User: The target is the cell division protein FtsK from Pseudonocardiaceae.

Target sequence: MDDVEGSTLLADIASIFGADEDKLWSETVVSRLAELRPSVYGPWAEQESKAMAAQLAATLKPYGVRTGQVWGTDSATGKGANRRGITRDDITGAITDGD

Starting antibody Fv, numbered sequentially along each chain: VH: EVQLQESGPSLVKPSQTLSLTCSVTGDPLHPFFSSWIRKFPGNKLEYMGYILKSRFYLYHPSLKSRISITRDTSKNQYYLQLNSVTTEDTATYYCASYLPYVWGAGTTVTVSS VL: DIVLTQSPATLSVTPGDSVSLSCRASQSVSRNLHWYQQKSHESPRLLIKYVSSRVSGIPSRFSGSGSGTDFTLSINSVETEDFGMYFCQQNYNILVTFGGGTKLEIK

Backbone model:
């Protein structure tokens, strides 16, 4: 039986999406993961936003989940932006694929 | 809302395999994946593990050699198998959500000759 | 494993009393500490997430405080439906662990 750290990543990500959230910027995902399991994801959140996005993308790649541009509104400025992120559908698809 | 119900034998003999079923009903917001928790006499709780899909799971280190958690999505059921049981495996067994915020009612299993 | 030690093991009170239940962690769990209630013959029920955030439907007489290694669940003016077991739980790391519980019983 495999007890691999990466075996919890998809379940953790699925757990941090809010009920009405279809997509999240990578920095939001990392921030929420760091809150969820600080010993595992805390070091990820200590990086700059670009490095956070790169780490998330690299870690998701073995699961077949690709990050992409996600439209959202920056709460600090009120301006819309495209930033790297993921969708709930990509995560739920990776969880259920091959069953 | 999600409801969880455990089923299986209430008595198992030492050295046998304990097999339990968790039936999941309701409308989960995300794909549901179950975990198993047991409560020993004296109220100690142990998170036994969870399953995401056949290759993606986590088991408690002390149980890794004897535990298997599986699922059948067509039946909305999750299964616990614990091999080579001893009297120290006597406990109330719960299925629960991943984090584990939502719990079933539990089923008490006694391991005795 | 992160060990959570709850005290006292049993707390006998009269309805109307206010009580505090302690949970201490063997290492810092930051704010990743949650409280459950389990009444006889019932499922555990989540009361409070992340130290102090009450779950919807939980009466305001329940409150939580603390951080790091020392945490407290407070019940202001205990009611008869509050008697039962109380557990703390951490998810600071991958392996979830629980405290040994405090039994709240009628004096």
């Amino acid at each position: 039986m495999d007890d691999v750290e990466g075996s919890t990543l998809l379940a953790d990500i699925a757990s941090i999406f809010g009920a009405d959230e279809d997509k999240l910027w990578s920095e939001t995902v990392v921030s929420r993961l760091a809150e969820l399991r600080p010993s595992v994801y805390g070091p990820w959140a200590e990086q700059e936003s670009k490095a956070m996005a790169a780490q998330l993308a690299a870690t998701l790649k073995p699961y077949g989940v690709r990050t992409g541009q996600v439209w959202g509104t920056d709460s600090a400025t009120g301006k819309g932006a495209n930033r790297r992120g993921i969708t709930r559908d990509d995560i739920t698809g990776a969880i259920t694929d091959g069953d | 809302e999600v409801q969880l119900q455990e089923s299986g034998p209430s008595l198992v003999k030492p050295s046998q395999t304990l097999s339990l079923t968790c039936s999941v009903t309701g409308d989960p917001l995300h794909p549901f994946f179950s975990s198993w928790i047991r409560k020993f006499p004296g109220n100690k709780l142990e998170y036994m593990g969870y399953i995401l899909k056949s290759r993606f799971y986590l088991y408690h280190p002390s149980l890794k050699s004897r535990i298997s958690i599986t699922r059948d999505t067509s039946k909305n059921q999750y299964y616990l198998q614990l091999n080579s049981v001893t009297t120290e495996d006597t406990a109330t067994y719960y299925c629960a959500s991943y984090l584990p915020y939502v719990w079933g009612a539990g089923t008490t299993v006694t391991v005795s000759s | 494993d992160i060990v959570l030690t709850q005290s006292p093991a049993t707390l006998s009170v009269t309805p109307g009393d206010s009580v505090s239940l302690s949970c201490r962690a063997s290492q810092s769990v930051s704010r990743n500490l949650h409280w459950y209630q389990q009444k006889s013959h019932e499922s555990p029920r989540l009361l409070i997430k992340y130290v102090s955030s009450r779950v919807s439907g939980i009466p305001s007489r329940f409150s939580g405080s603390g951080s790091g290694t020392d945490f407290t669940l407070s019940i202001n003016s205990v009611e008869t439906e509050d008697f039962g077991m109380y557990f703390c739980q951490q998810n600071y790391n991958i392996l979830v662990t629980f405290g040994g519980g405090t039994k709240l019983e009628i004096k």

Advisor: All structures and outcomes here are computed predictions, untested by experiment.

User: What do VH L52M, VL N91D and VL N93Q do?

Advisor: The variant is predicted to bind far worse. In the starting design, our template, VH Leu52 rests against target Leu10 and Ile95, while VL Asn91 and the VL Asn93 backbone hydrogen-bond to the target's Leu36 backbone and Arg37, respectively. The variant cannot be placed reliably, so the cause is unclear.

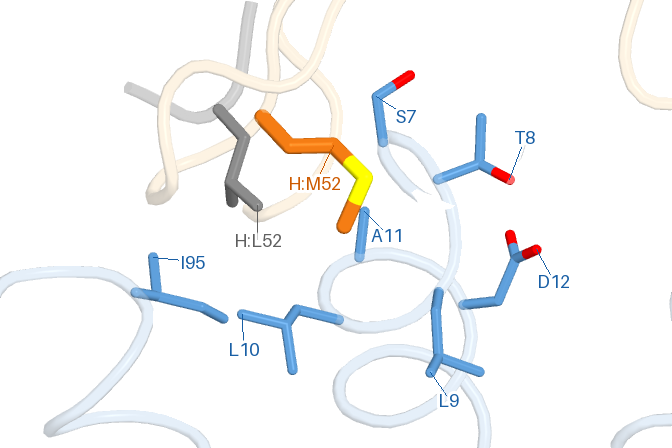
VH L52M overlaid on the template pose, with the old side chain gray, the new orange, and target residues including Leu10 and Ile95 blue. Dashes in these pictures mark polar contacts in a single prediction; the text counts only contacts that most of the models share.

User: What about VH Y50I, VH Y98D and VL I94Y?

Advisor: These swaps are predicted to be very damaging. Both VH tyrosines lie against target Ala11, VH Tyr98 hydrogen-bonds to target Asp12 and Arg37, and VL Ile94 touches target Val40. No dependable pose emerges, but the new aspartate may repel target Asp12.

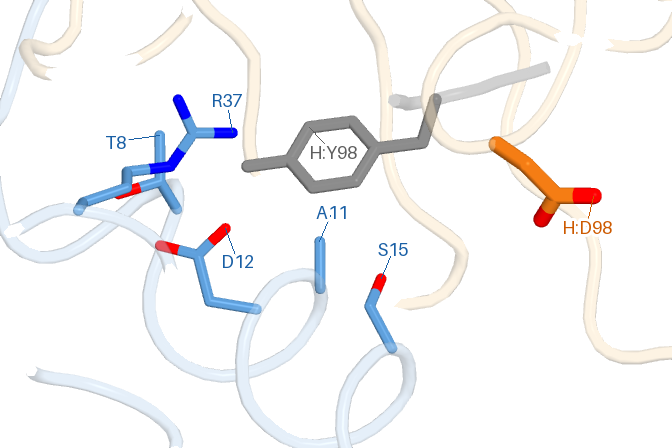
VH Y98D overlaid on the template pose near target Asp12 and Arg37.

User: And VH P31K, VH Y98V and VL I94R?

Advisor: Much worse binding is predicted. The swaps replace VH Pro31 against target Thr92, remove the hydrogen-bonding VH Tyr98, and introduce charge where VL Ile94 meets nonpolar target Val40. Any could matter, and the new contacts are uncertain.

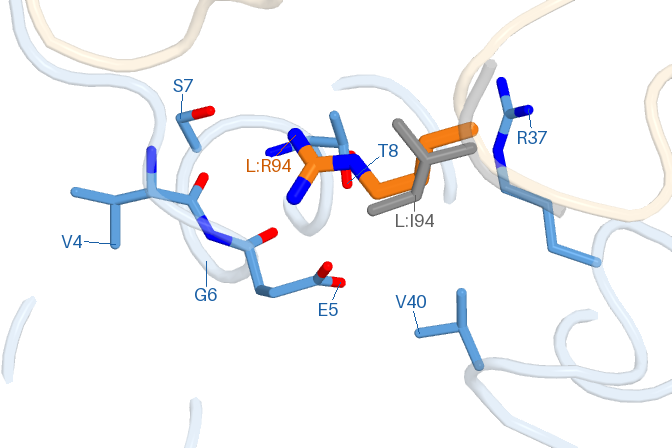
VL I94R overlaid on the template pose near target Arg37 and Val40.

User: How do VH L52F, VH L99F and VL N93Q fare?

Advisor: This step is predicted to be highly damaging. VH Leu52 fits against target Leu10 and Ile95, and VH Leu99 against target Ser15 and Leu36. Rigid rings might crowd these spots, though there is no trustworthy pose and the VL swap could contribute.

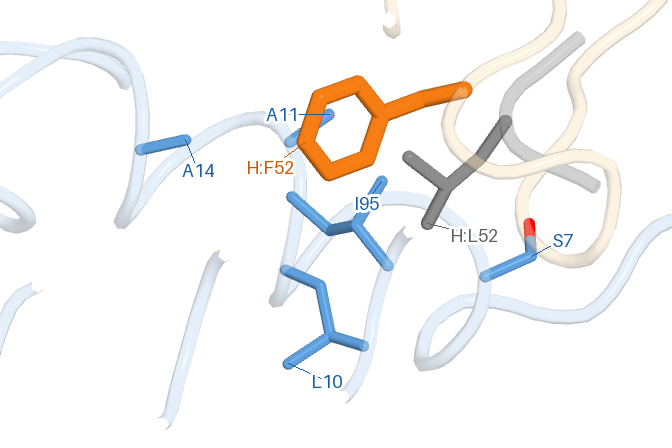
VH L52F overlaid on the template pose near target Leu10 and Ile95.

User: What happens with VH P31G, K53S and F56Y?

Advisor: This design is predicted to bind better and becomes the template. VH Tyr56 keeps the phenylalanine's contacts with target Ser7 and Tyr63 and adds Leu10 and Ile95. VH Lys53 hydrogen-bonds to the target backbone at Ala94 and Asp97, whereas serine bonds to it at Ile95 and nestles against that residue. VH Gly31 gives up target Thr92, and VH Phe33 shifts from target Ala11 to Ile95. Fuller coverage of this hydrophobic patch may explain the gain, but no swap is isolated.

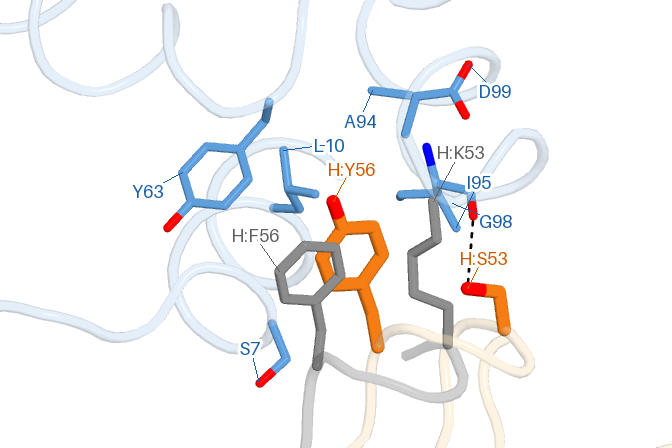
VH F56Y and K53S with target Ser7, Leu10, Tyr63 and Ile95.

User: And VH H30R, VH L58G and VL V96I?

Advisor: Together they are predicted to be advantageous, and all enter the template. VH His30 touches target Ala19 and hydrogen-bonds to target Arg88. Arginine instead forms a salt bridge with target Asp22, plausibly outweighing the cost of lying against the like-charged Arg88. VH Gly58 sheds only glancing contacts, and VL Ile96 just brushes target Arg37. Elsewhere, VH Phe33 returns to target Ala11, and VL Ile94 loses target Thr8.

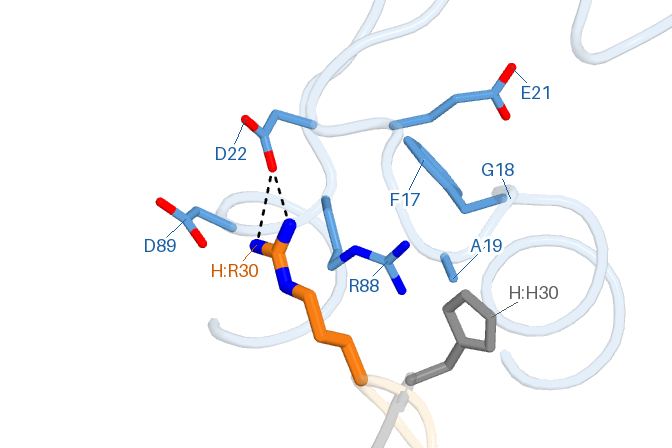
VH H30R with target Ala19, Asp22 and Arg88.

User: What about VH Y101D, VL N91S and VL L95R?

Advisor: The result is predicted to bind far worse than the new template. VL Ser91 loses the asparagine's hydrogen bond to the target's Leu36 backbone, perhaps because it is too short. The other positions make no lasting target contact before or after, though their new charges could disturb the binder's loops.

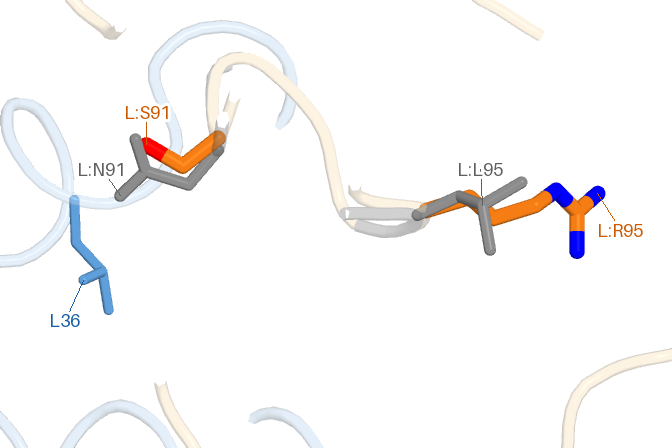
VL N91S and L95R with target Leu36.

User: How about VH S54A, VL N93D and VL L95R?

Advisor: This combination is predicted to bind worse. VH Ala54 keeps the backbone hydrogen bond to target Asp99 but lacks the serine's side-chain bond. That loss may matter, even though VH Arg71 gains a salt bridge to the same aspartate. VL Asp93 preserves the backbone bond to target Arg37, and VL Arg95 makes no stable contact.

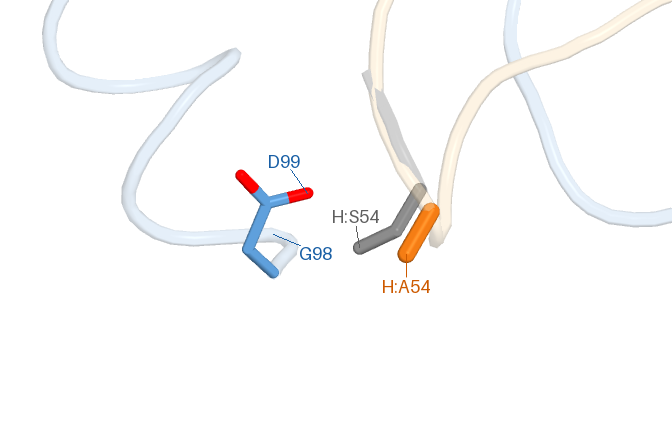
VH S54A with target Gly98 and Asp99.

User: What do VH G31L, VH S53R and VL Y92L do?

Advisor: They are predicted to be severely damaging. In the template, VH Gly31 grazes target Arg88, VH Ser53 sits against target Ile95, and VL Tyr92 covers target Pro38 and Ser39. Enlarging the small residues could cause crowding, but the variant's placement is unresolved.

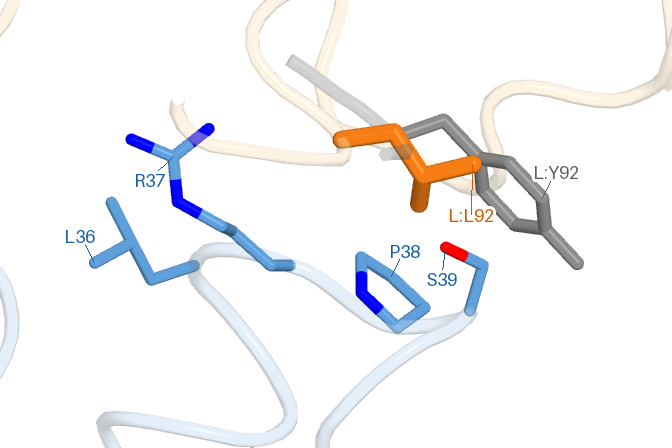
VL Y92L overlaid on the template pose near target Pro38 and Ser39.

User: And VH Y50L, Y57L and Y98H?

Advisor: Predicted binding is much worse. VH Tyr50 hydrogen-bonds to target Ser7 and Thr8, and VH Tyr98 to target Asp12 and Arg37, but neither replacement holds a contact. VH Leu57 loses a backbone bond to target Ser7. The binder also shifts, breaking the VH Arg30 salt bridge, which suggests that the tyrosines help anchor the whole interface.

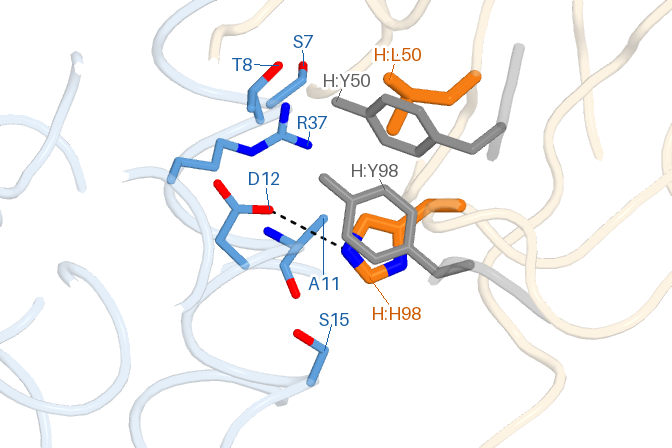
VH Y98H and Y50L with target Ser7, Thr8, Asp12 and Arg37.

User: What follows from VH S53A, VH S54D and VL Y92R?

Advisor: The variant is predicted to bind far worse. VH Ala53 still touches target Ile95 but loses its hydrogen bond, and VH Asp54 trades the serine's side-chain bond for a like charge beside target Asp99. VL Arg92 retains the tyrosine's contacts, so the VH swaps seem likelier causes. New contacts from VH Arg55 and Arg71 evidently do not compensate.

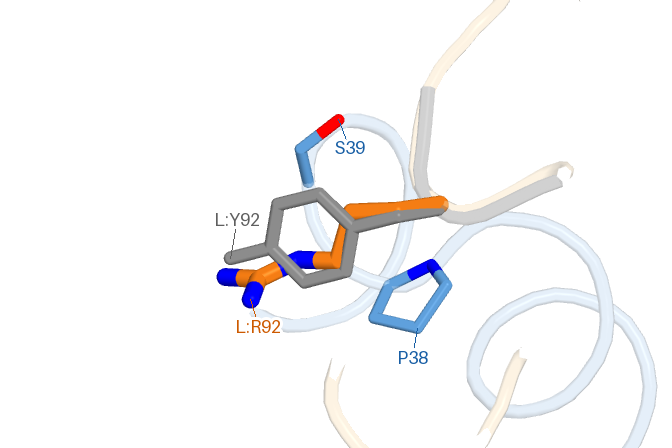
VL Y92R with target Pro38 and Ser39.

User: How do VH R55H, VH Y57F and VL N93Q fare?

Advisor: This step is predicted to be strongly damaging. VH His55 settles against target Gly98, where the arginine has only faint contacts nearby, and VL Gln93 keeps the backbone bond to target Arg37. VH Phe57 loses the backbone bond to target Ser7, but these modest changes hardly explain so large a drop.

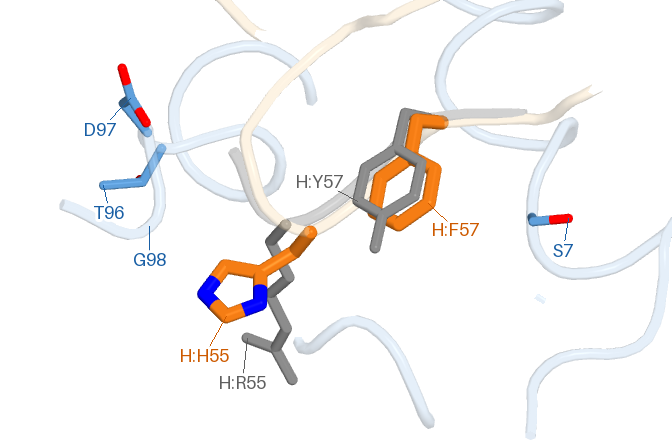
VH R55H and Y57F with target Ser7 and Gly98.

User: What about VH S54H, VH Y98T and VL Y92S?

Advisor: Far worse binding is predicted, with no reliable pose. The swaps remove the serine bonded to target Asp99 and the rings covering target Ala11 and Pro38. Threonine and serine have hydroxyls, but probably cannot match tyrosine's reach or surface.

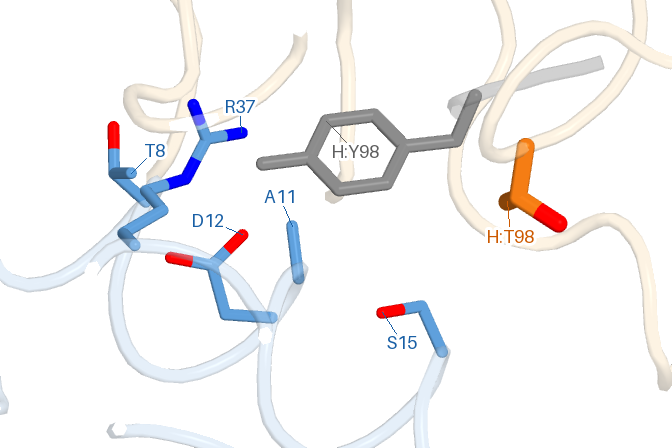
VH Y98T overlaid on the template pose near target Ala11, Asp12 and Arg37.

User: And VH Y50E, L52F and Y56W?

Advisor: These are predicted to be very damaging. The template residues together cover target Ser7, Leu10, Ala11, Tyr63 and Ile95. The new contacts are unknown, but glutamate may bury a charge, and the larger rings may not fit.

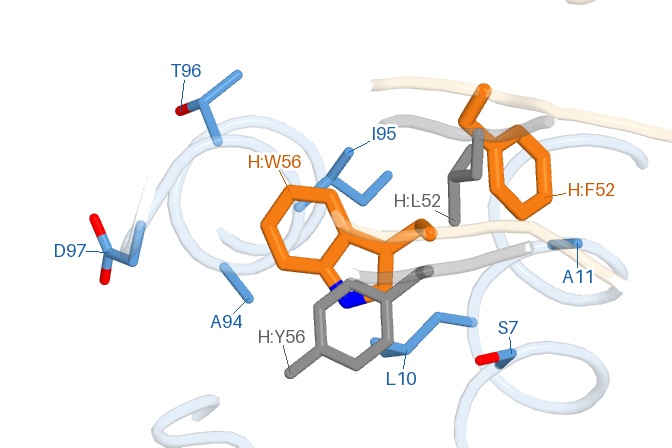
VH Y56W and L52F overlaid on the template pose near target Leu10 and Ile95.

User: What happens with VH R30H, VH Y98K and VL N32R?

Advisor: The design is predicted to bind much worse, so the template stands. It gives up the arginine paired with target Asp22, the tyrosine bridging target Asp12 and Arg37, and the asparagine bonded to the target backbone at Glu35 and Leu36. Lysine might suit target Asp12 yet repel Arg37, though no credible pose confirms this.

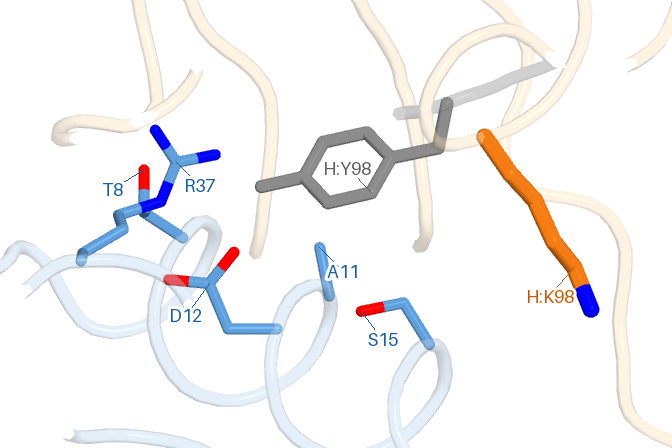
VH Y98K overlaid on the template pose near target Asp12 and Arg37.

User: Which design is best overall?

Advisor: The template carrying VH H30R, P31G, K53S, F56Y and L58G with VL V96I, which is predicted to bind far better than the start.

Its sequence: VH: EVQLQESGPSLVKPSQTLSLTCSVTGDPLRGFFSSWIRKFPGNKLEYMGYILSSRYYGYHPSLKSRISITRDTSKNQYYLQLNSVTTEDTATYYCASYLPYVWGAGTTVTVSS VL: DIVLTQSPATLSVTPGDSVSLSCRASQSVSRNLHWYQQKSHESPRLLIKYVSSRVSGIPSRFSGSGSGTDFTLSINSVETEDFGMYFCQQNYNILITFGGGTKLEIK

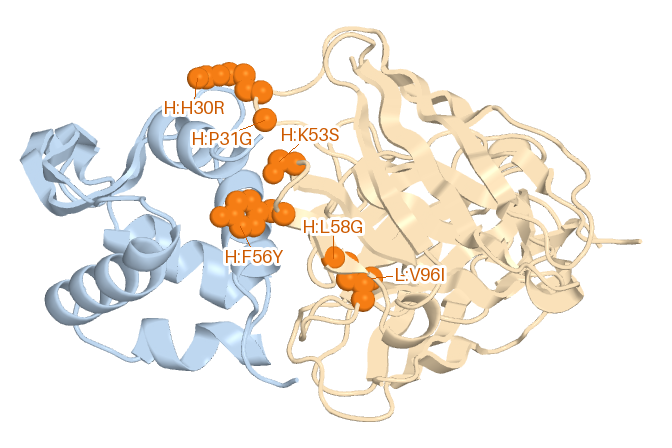
The final complex, with the target pale blue, the binder pale orange, and side chains that differ from the start as orange spheres.

User: What does this target want from a binder?

Advisor: The predictions favor VH Tyr50 and Tyr98, whose rings and hydroxyls suit the target helix from Ser7 to Ser15, and VH Leu52 and Tyr56 over the hydrophobic target Leu10 and Ile95. They favor small hydrogen-bonding side chains, VH Ser53 and Ser54, beside target Ile95 and Asp99, and a positive VH Arg30 near target Asp22. VL Asn32 and Asn91, with the backbone of VL Tyr92 through Ile94, hold the target from Glu35 to Ser39.

They argue against replacing VH Tyr50 or Tyr98, enlarging VH Leu52, shortening VL Asn91, or placing acidic side chains beside target Asp12 or Asp99. Because every step combines swaps, these preferences for individual positions remain inferences.